# Tuning a nanobody against a fish lipocalin-domain protein

The target was a lipocalin/cytosolic fatty-acid binding domain-containing protein from Clupeocephala, with this sequence: MKMPRETIGFLMLLSVVHASVRPQKNFDLQKFAGRWYRVGLAYDSPGFVPYRSKLTISTGVVVPQETGNVNVTMWSLLSSGCKRKVYIYERTSVPGVFNYYSSRHRRMNDVTVVETNYNEYALVLKHRKLDKELSQVSLYGRTKKLRTDLMEKFRAYATALGFSKESILTPPSASKQNLKLSYEGVLITEVFKAVLDPFEF

The binder was a nanobody, and it started out like this: EVQLVESGGGLVQPGGSLRLSCTASGMGFTILIMGWYRQAPGNQRELAATITLLRRTKYADSVKGRFTISRDKNTVYLQMNSLKPEDTAVYYCHLIVFRIGEGFDNYWGQGTQVTVSS

Backbone model:
Amino acid sequence: MKMPRETIGFLMLLSVVHASVRPQKNFDLQKFAGRWYRVGLAYDSPGFVPYRSKLTISTGVVVPQETGNVNVTMWSLLSSGCKRKVYIYERTSVPGVFNYYSSRHRRMNDVTVVETNYNEYALVLKHRKLDKELSQVSLYGRTKKLRTDLMEKFRAYATALGFSKESILTPPSASKQNLKLSYEGVLITEVFKAVLDPFEF
Amino acid sequence: EVQLVESGGGLVQPGGSLRLSCTASGMGFTILIMGWYRQAPGNQRELAATITLLRRTKYADSVKGRFTISRDKNTVYLQMNSLKPEDTAVYYCHLIVFRIGEGFDNYWGQGTQVTVSS
Repeated sequence: MKMPRETIGFLMLLSVVHASVRPQKNFDLQKFAGRWYRVGLAYDSPGFVPYRSKLTISTGVVVPQETGNVNVTMWSLLSSGCKRKVYIYERTSVPGVFNYYSSRHRRMNDVTVVETNYNEYALVLKHRKLDKELSQVSLYGRTKKLRTDLMEKFRAYATALGFSKESILTPPSASKQNLKLSYEGVLITEVFKAVLDPFEF
Repeated sequence: EVQLVESGGGLVQPGGSLRLSCTASGMGFTILIMGWYRQAPGNQRELAATITLLRRTKYADSVKGRFTISRDKNTVYLQMNSLKPEDTAVYYCHLIVFRIGEGFDNYWGQGTQVTVSS
């Protein structure tokens, strides 16, 4: 075969895991299944900066498949409407580590469930190589409100990773939705996309 | 349980180079921050460089441009170029682990001597 480098490159891409990040020990996909609320986000991509103030608590449902792949249905509950999207996360050889392809960036993303106790919280890291490495850390809860100590530990964690205070977002669970009724035309669809999947921005 | 193995110190002439390494073993958790601190005689221990899990780095002003920190798995490296007599110190490996359900913990190496003299 005169083109083995392409096969090797493909296998390396499929098996690329951020070597320093360890997933939850003995990750159990069936215990991880079900509803999660994204209650915290650390993300400092310049493309996301305009949307930081728009972030709300999003929800998703994790549905394992027999292959070990995962369907994730995500949506945002905004007063002006609801936006929904289904993602397919493909399993890797490492339990708790998944891939999905971003057509917007034309790159594979790694998704690692770094830490979870399954019935209360999960810490999830997303990573993508583009021209520069791009990372996002999210805190998920089984409910829209997590204990204050978990929220403070998330902020400390993100700060220790090097995220600025402005890039660490913990939207309120109730009364302080910052999305106003005044919409700027083209921005409305981008706002919903950004709130639903900040990592694409 | 957790073991840190430091290496790479020694005696070098001004303008020379050294590469420190520190490998953690027996650790069951992701290491959030790895770094190097140094302590010259009569001084407080001070930061030289750190690198986070996301490879974001910090350097003391006194070493910027001359030192480069990197990490691979559970090993952290400090490449020290253009060494000066002022860099003479004991260099300590420092690791921070964090689990959101438990909090921070940290580990120090026993130190390795770096001596820069003509």

Let's get our bearings, numbering each chain sequentially, with no antibody scheme. The site took in a target helix bearing K153, A156, Y157, A160 and L161, and the loop after it, with G162 and F163. Nearby lay the target's S20 to K25 loop, D44, and strand residues including E115. All three of the binder's CDR loops reached this surface.

Every structure and outcome you'll meet was computed, with no measurement of affinity behind it. Each mutant was compared with the parent sequence, meaning the best design up to that point.

## 1. L53->Y/F104->P

We begin with a pair. The binder's L53, in CDR2, lay against the target's S20, V21 and L161, and its backbone hydrogen-bonded to H18. F104, in CDR3, covered the target's A156 and A160.

Computed for this pair: essentially unaltered binding, so the parent stayed. The binder shifted, and Y53 reached the target's H18, V21, L125 and L161 while hydrogen-bonding to H127. P104 held no lasting contact. Gains in one loop may have offset losses in the other.

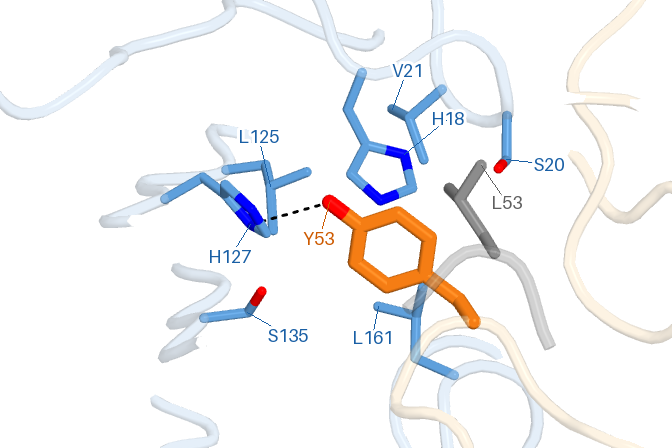
L53->Y beside target residues including V21, H127 and L161, with the old side chain gray, the new one orange and the target blue. Only one of the repeated predictions is pictured each time, with dashes for its possible hydrogen bonds; the text counts only contacts that most of the models share.

## 2. R56->G/R99->H

The binder's R56, in CDR2, formed a salt bridge with the target's D44, hydrogen-bonded to the backbone of G162, and leaned against G162 and F163. R99, in CDR3, only grazed the target's E115.

These mutations were expected to weaken the complex greatly, and were dropped. The mutant could not be placed reliably on the target. Glycine offers neither arginine's charge nor its reach, so I suspect the loss of R56, though neither change was tried alone.

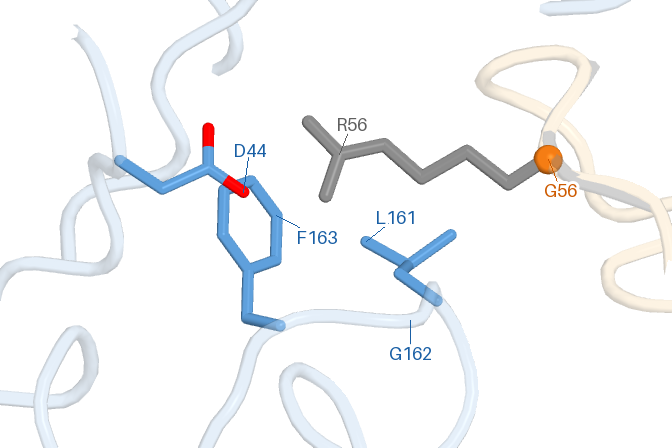
R56->G, laid onto the parent's pose, near the target's D44, G162 and F163.

## 3. L53->G/F104->Y

Back now to the binder's L53, beside the target's S20, V21 and L161, and F104, over A156 and A160.

This mutant's predicted binding fell far short of the parent's, and no dependable binding geometry emerged. Glycine removed a hydrophobic side chain, while tyrosine brought a hydroxyl toward a nonpolar patch. Either could have been costly.

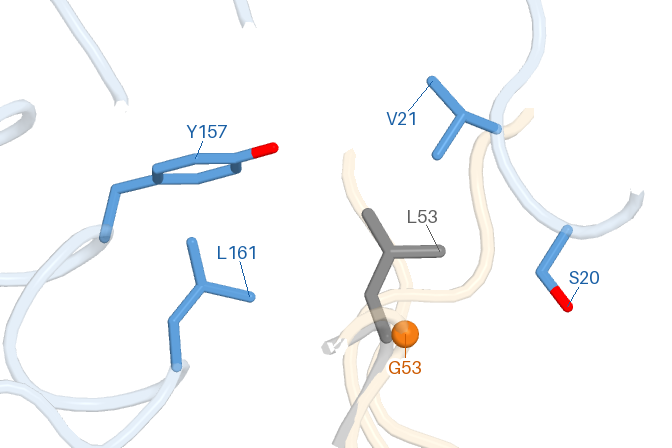
L53->G, superimposed on the parent's pose, with the target's S20, V21, Y157 and L161.

## 4. T52->Y

The binder's T52, in CDR2, nestled against the target's L161 and hydrogen-bonded to its backbone.

There was reason to expect much weaker binding with tyrosine here, and threonine stayed. The mutant's position on the target was uncertain. Threonine holds its hydroxyl close to the main chain, whereas tyrosine carries it beyond a bulky ring, which probably could neither fit nor make the same bond.

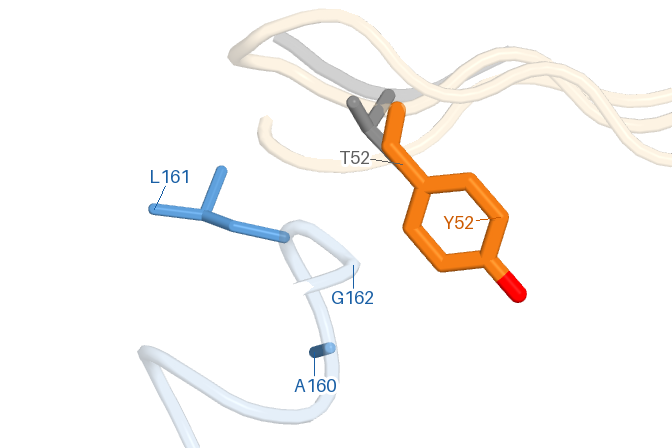
T52->Y, overlaid on the parent's pose, next to the target's A160, L161 and G162.

## 5. F98->Y/F104->Y

Next, two CDR3 rings each received a hydroxyl. The binder's F98 had rested against the target's K153 and Y157, and F104 against A156 and A160.

Introducing the pair sharply decreased predicted affinity, and the parent stood. There was no trustworthy complex to inspect, but burying a hydroxyl without a partner is expensive. Notice that both mutants containing F104->Y fared badly. That casts suspicion on it, although it always had company.

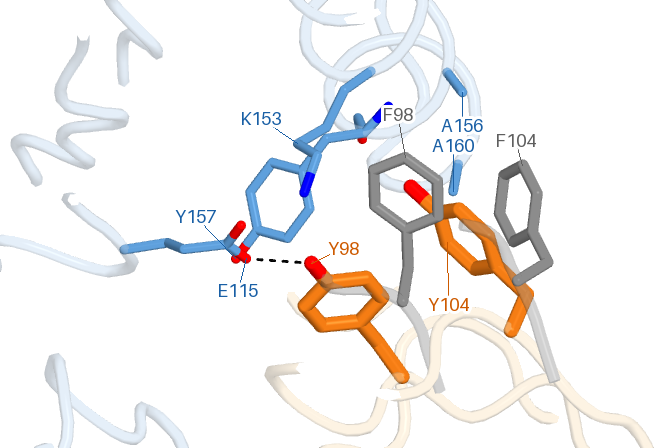
F98->Y/F104->Y with the target's E115, K153, A156, Y157 and A160.

## 6. F29->L

Over in CDR1, the binder's F29 just brushed the target's R22.

Leucine here yielded a binder modelled as about equivalent to the parent, and was not kept. It brushed R22 too, while the binder's R99 settled against the target's E115. Apparently the ring had contributed little.

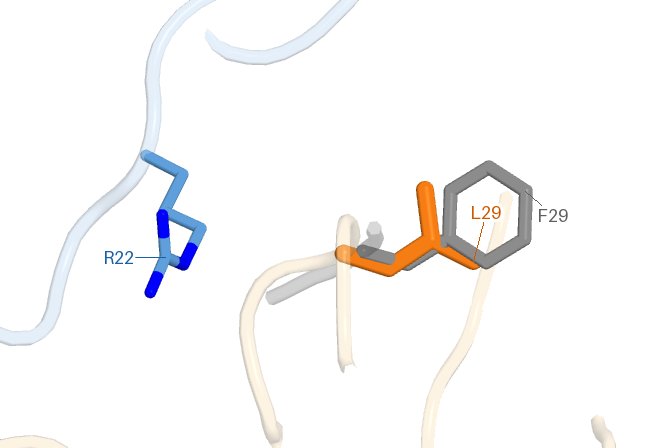
F29->L near the target's R22.

## 7. F98->D

This time the binder's F98, which lay against the target's K153 and Y157, was changed alone.

Computed for F98->D: weaker binding, so phenylalanine remained. The aspartate sat close to the target's E115, negative beside negative. The binder's F104 picked up Y157, but hydrogen bonds from T30 to the target's R22 and from L53 to H18 disappeared. Lost packing, compounded by repulsion, is the likely explanation.

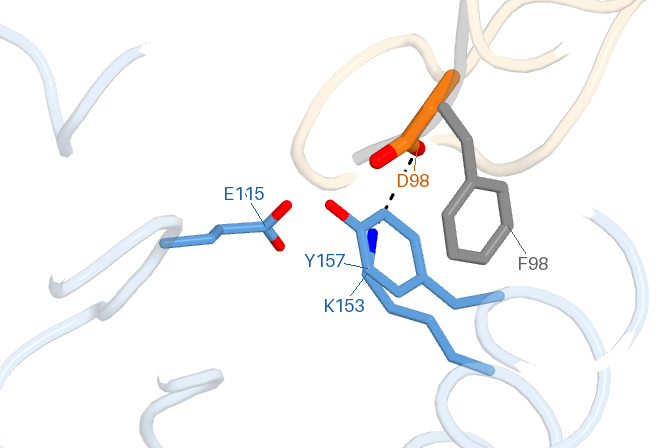
F98->D among the target's E115, K153 and Y157.

## 8. L32->F/R55->Y

The binder's L32, in CDR1, fitted against the target's Y157, A160 and L161. R55, in CDR2, had only glancing contact with the target's H18 and E133.

The pair was expected to weaken the complex severely, and was set aside. No convincing arrangement of the two proteins appeared. A ring may have been the wrong shape for leucine's niche, but we cannot separate that from the change at 55.

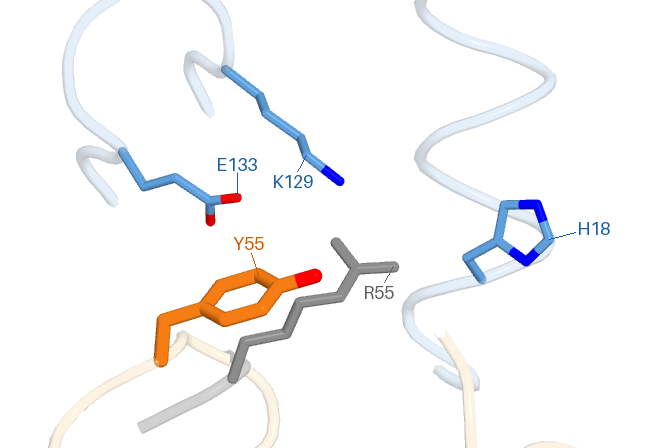
R55->Y near the target's H18, K129 and E133.

## 9. L53->I/R55->P

Both of these mutations fell in CDR2. Recall that the binder's L53 met the target's H18, S20, V21 and L161, while R55 skimmed H18 and E133.

The mutant outperformed the parent in predicted binding and became the new parent sequence. I53 kept the target's S20 and V21, and P55 skimmed E133. The binder repositioned: F98 traded the target's K153 for V114, I100 gained Q24, and F104 gained Y157. Hydrogen bonds from T30 to R22 and from I100 to E115 were lost.

Proline and branched isoleucine both restrict a backbone, so perhaps they steadied the loop in a useful shape. The credit belongs to the pair.

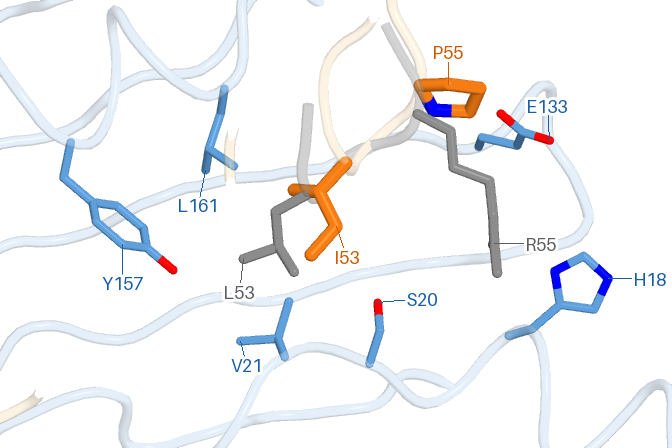
L53->I/R55->P with target residues including H18, S20, V21 and E133.

## 10. F29->G

In this new parent, the binder's F29 hydrogen-bonded through its backbone to the target's R22.

There was reason to expect stronger binding with glycine, and it was carried forward. The backbone bond survived, while the binder's I33 eased away from the target's A160. The contacts don't explain the gain. Since leucine had made little difference earlier, glycine's backbone freedom may have been what helped.

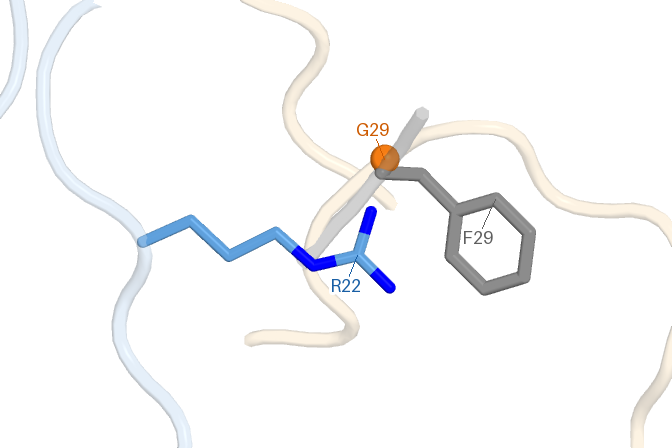
F29->G beside the target's R22.

## 11. I33->R

By now the binder's I33, in CDR1, had only a faint contact with the target's A160.

Introducing arginine increased predicted affinity, and this mutant became the parent. Yet R33 merely grazed the target's T159 and A160, with no salt bridge to account for the result. Possibly a polar side chain suited this edge of the interface better than a hydrophobic one.

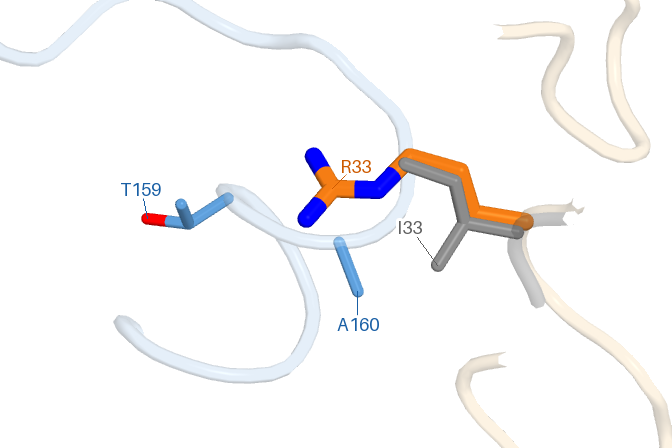
I33->R near the target's T159 and A160.

## 12. L32->I

Here the binder's L32, still seated against the target's Y157, A160 and L161, was exchanged for its isomer.

The swap yielded a far looser binder in the model, so leucine stayed. I32 retained only the target's Y157. The binder moved, with I53 losing the target's S20, and CDR3 trading some contacts for others. Isoleucine is just as hydrophobic but branches nearer the backbone, which suggests that this niche selected for shape.

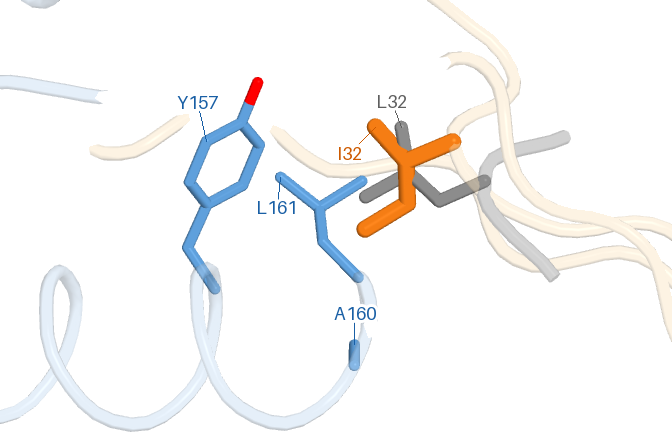
L32->I with the target's Y157, A160 and L161.

## 13. F98->A

In the current parent, the binder's F98 lay against the target's E115 and Y157.

Computed for F98->A: weaker binding, and the parent was retained. Alanine scarcely reached Y157. As the binder shifted, its I100 left the target's Q24, met L123 and F154, and regained a backbone hydrogen bond to E115, evidently without making up the loss. Alanine brings no charge, so the missing ring probably mattered in the aspartate mutant too.

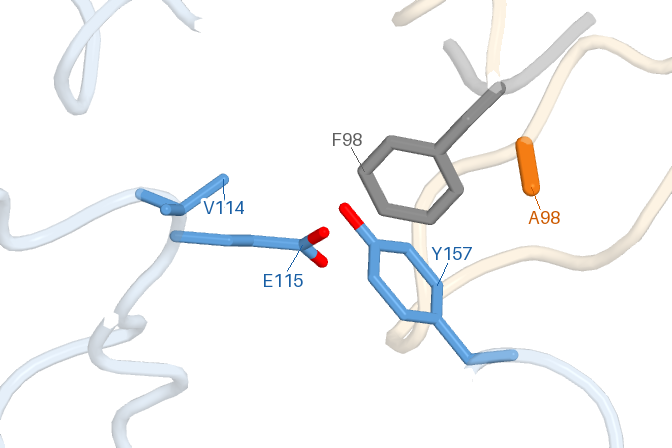
F98->A near the target's V114, E115 and Y157.

## 14. I100->T

Further along CDR3, the binder's I100 touched the target's Q24 and E115.

Threonine was expected to leave the complex about as stable as before, and was not adopted. T100 kept E115 and let go of Q24. With such polar neighbours, a smaller, more polar side chain seems to have served about as well.

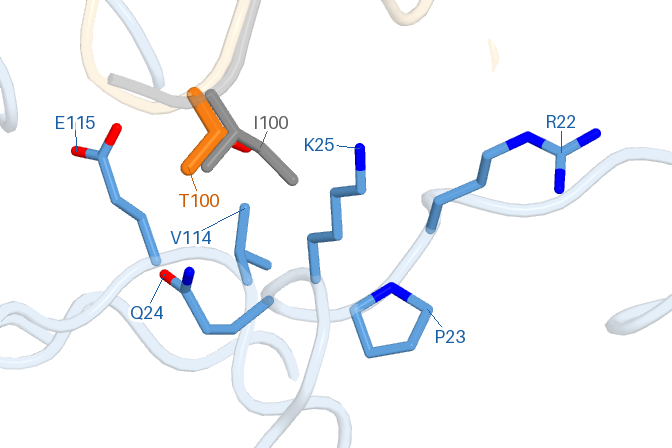
I100->T with target residues including Q24, V114 and E115.

## 15. R33->K

The binder's R33 sat at the rim, in light contact with the target's T159 and A160.

The lysine mutant's predicted binding paralleled the parent's, so arginine remained. K33 just reached A160. This fits a preference for a long, polar or positive side chain, with no special need for arginine's guanidinium group.

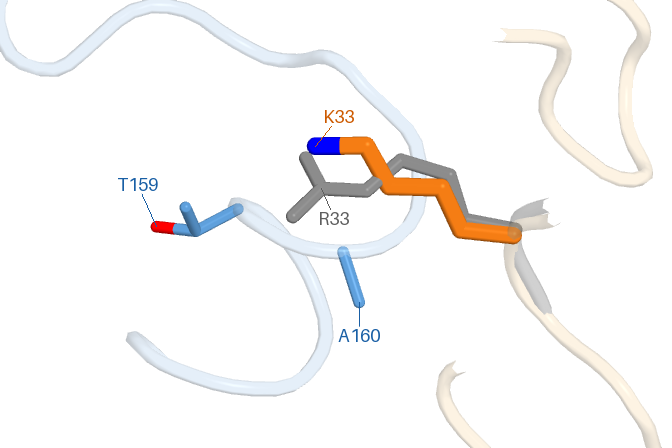
R33->K beside the target's T159 and A160.

## What this target wants

The best design carried F29->G/I33->R/L53->I/R55->P. It was predicted to bind far better than the starting nanobody, with a confidently modelled interface.

Here is its sequence: EVQLVESGGGLVQPGGSLRLSCTASGMGGTILRMGWYRQAPGNQRELAATITILPRTKYADSVKGRFTISRDKNTVYLQMNSLKPEDTAVYYCHLIVFRIGEGFDNYWGQGTQVTVSS

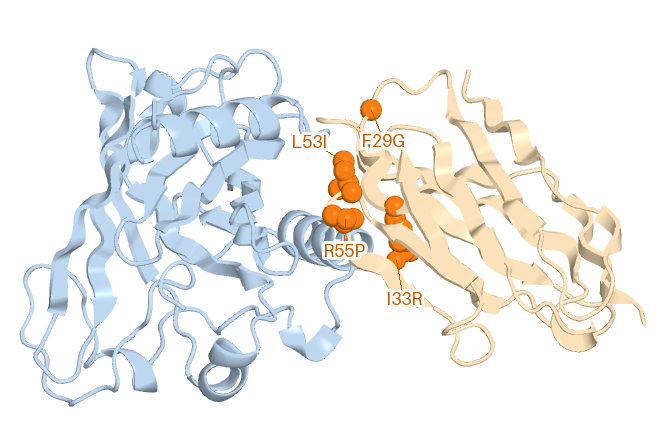
The whole final complex, with the target pale blue, the binder pale orange, and side chains that differ from the start as orange spheres.

So what should you take away? The predictions favor hydrophobic side chains fitted to the target's helix. The binder needed leucine's shape at 32, against Y157, A160 and L161, and did best with phenylalanine at 98, against E115 and Y157. The binder's F104 and I96 covered more of that helix.

In CDR2, the predictions favor a small hydrogen-bonding threonine at 52 for the target's L161 backbone, and isoleucine at 53 against S20 and V21, together with proline at 55. The binder's L54 met the target's L125, S135 and L161, and R56 supplied a positive charge for D44. In CDR3, G101 offered its backbone to the target's E115.

The predicted gains came largely from the margins, including glycine at binder position 29 and arginine at 33, where lysine did about as well. Position 100 tolerated threonine. The predictions argue against isoleucine at 32, a bulky ring at 52, and a small or acidic residue at 98. Less certainly, because these came only in pairs, they also discourage glycine at 53 or 56, phenylalanine at 32, and tyrosine at 98 or 104.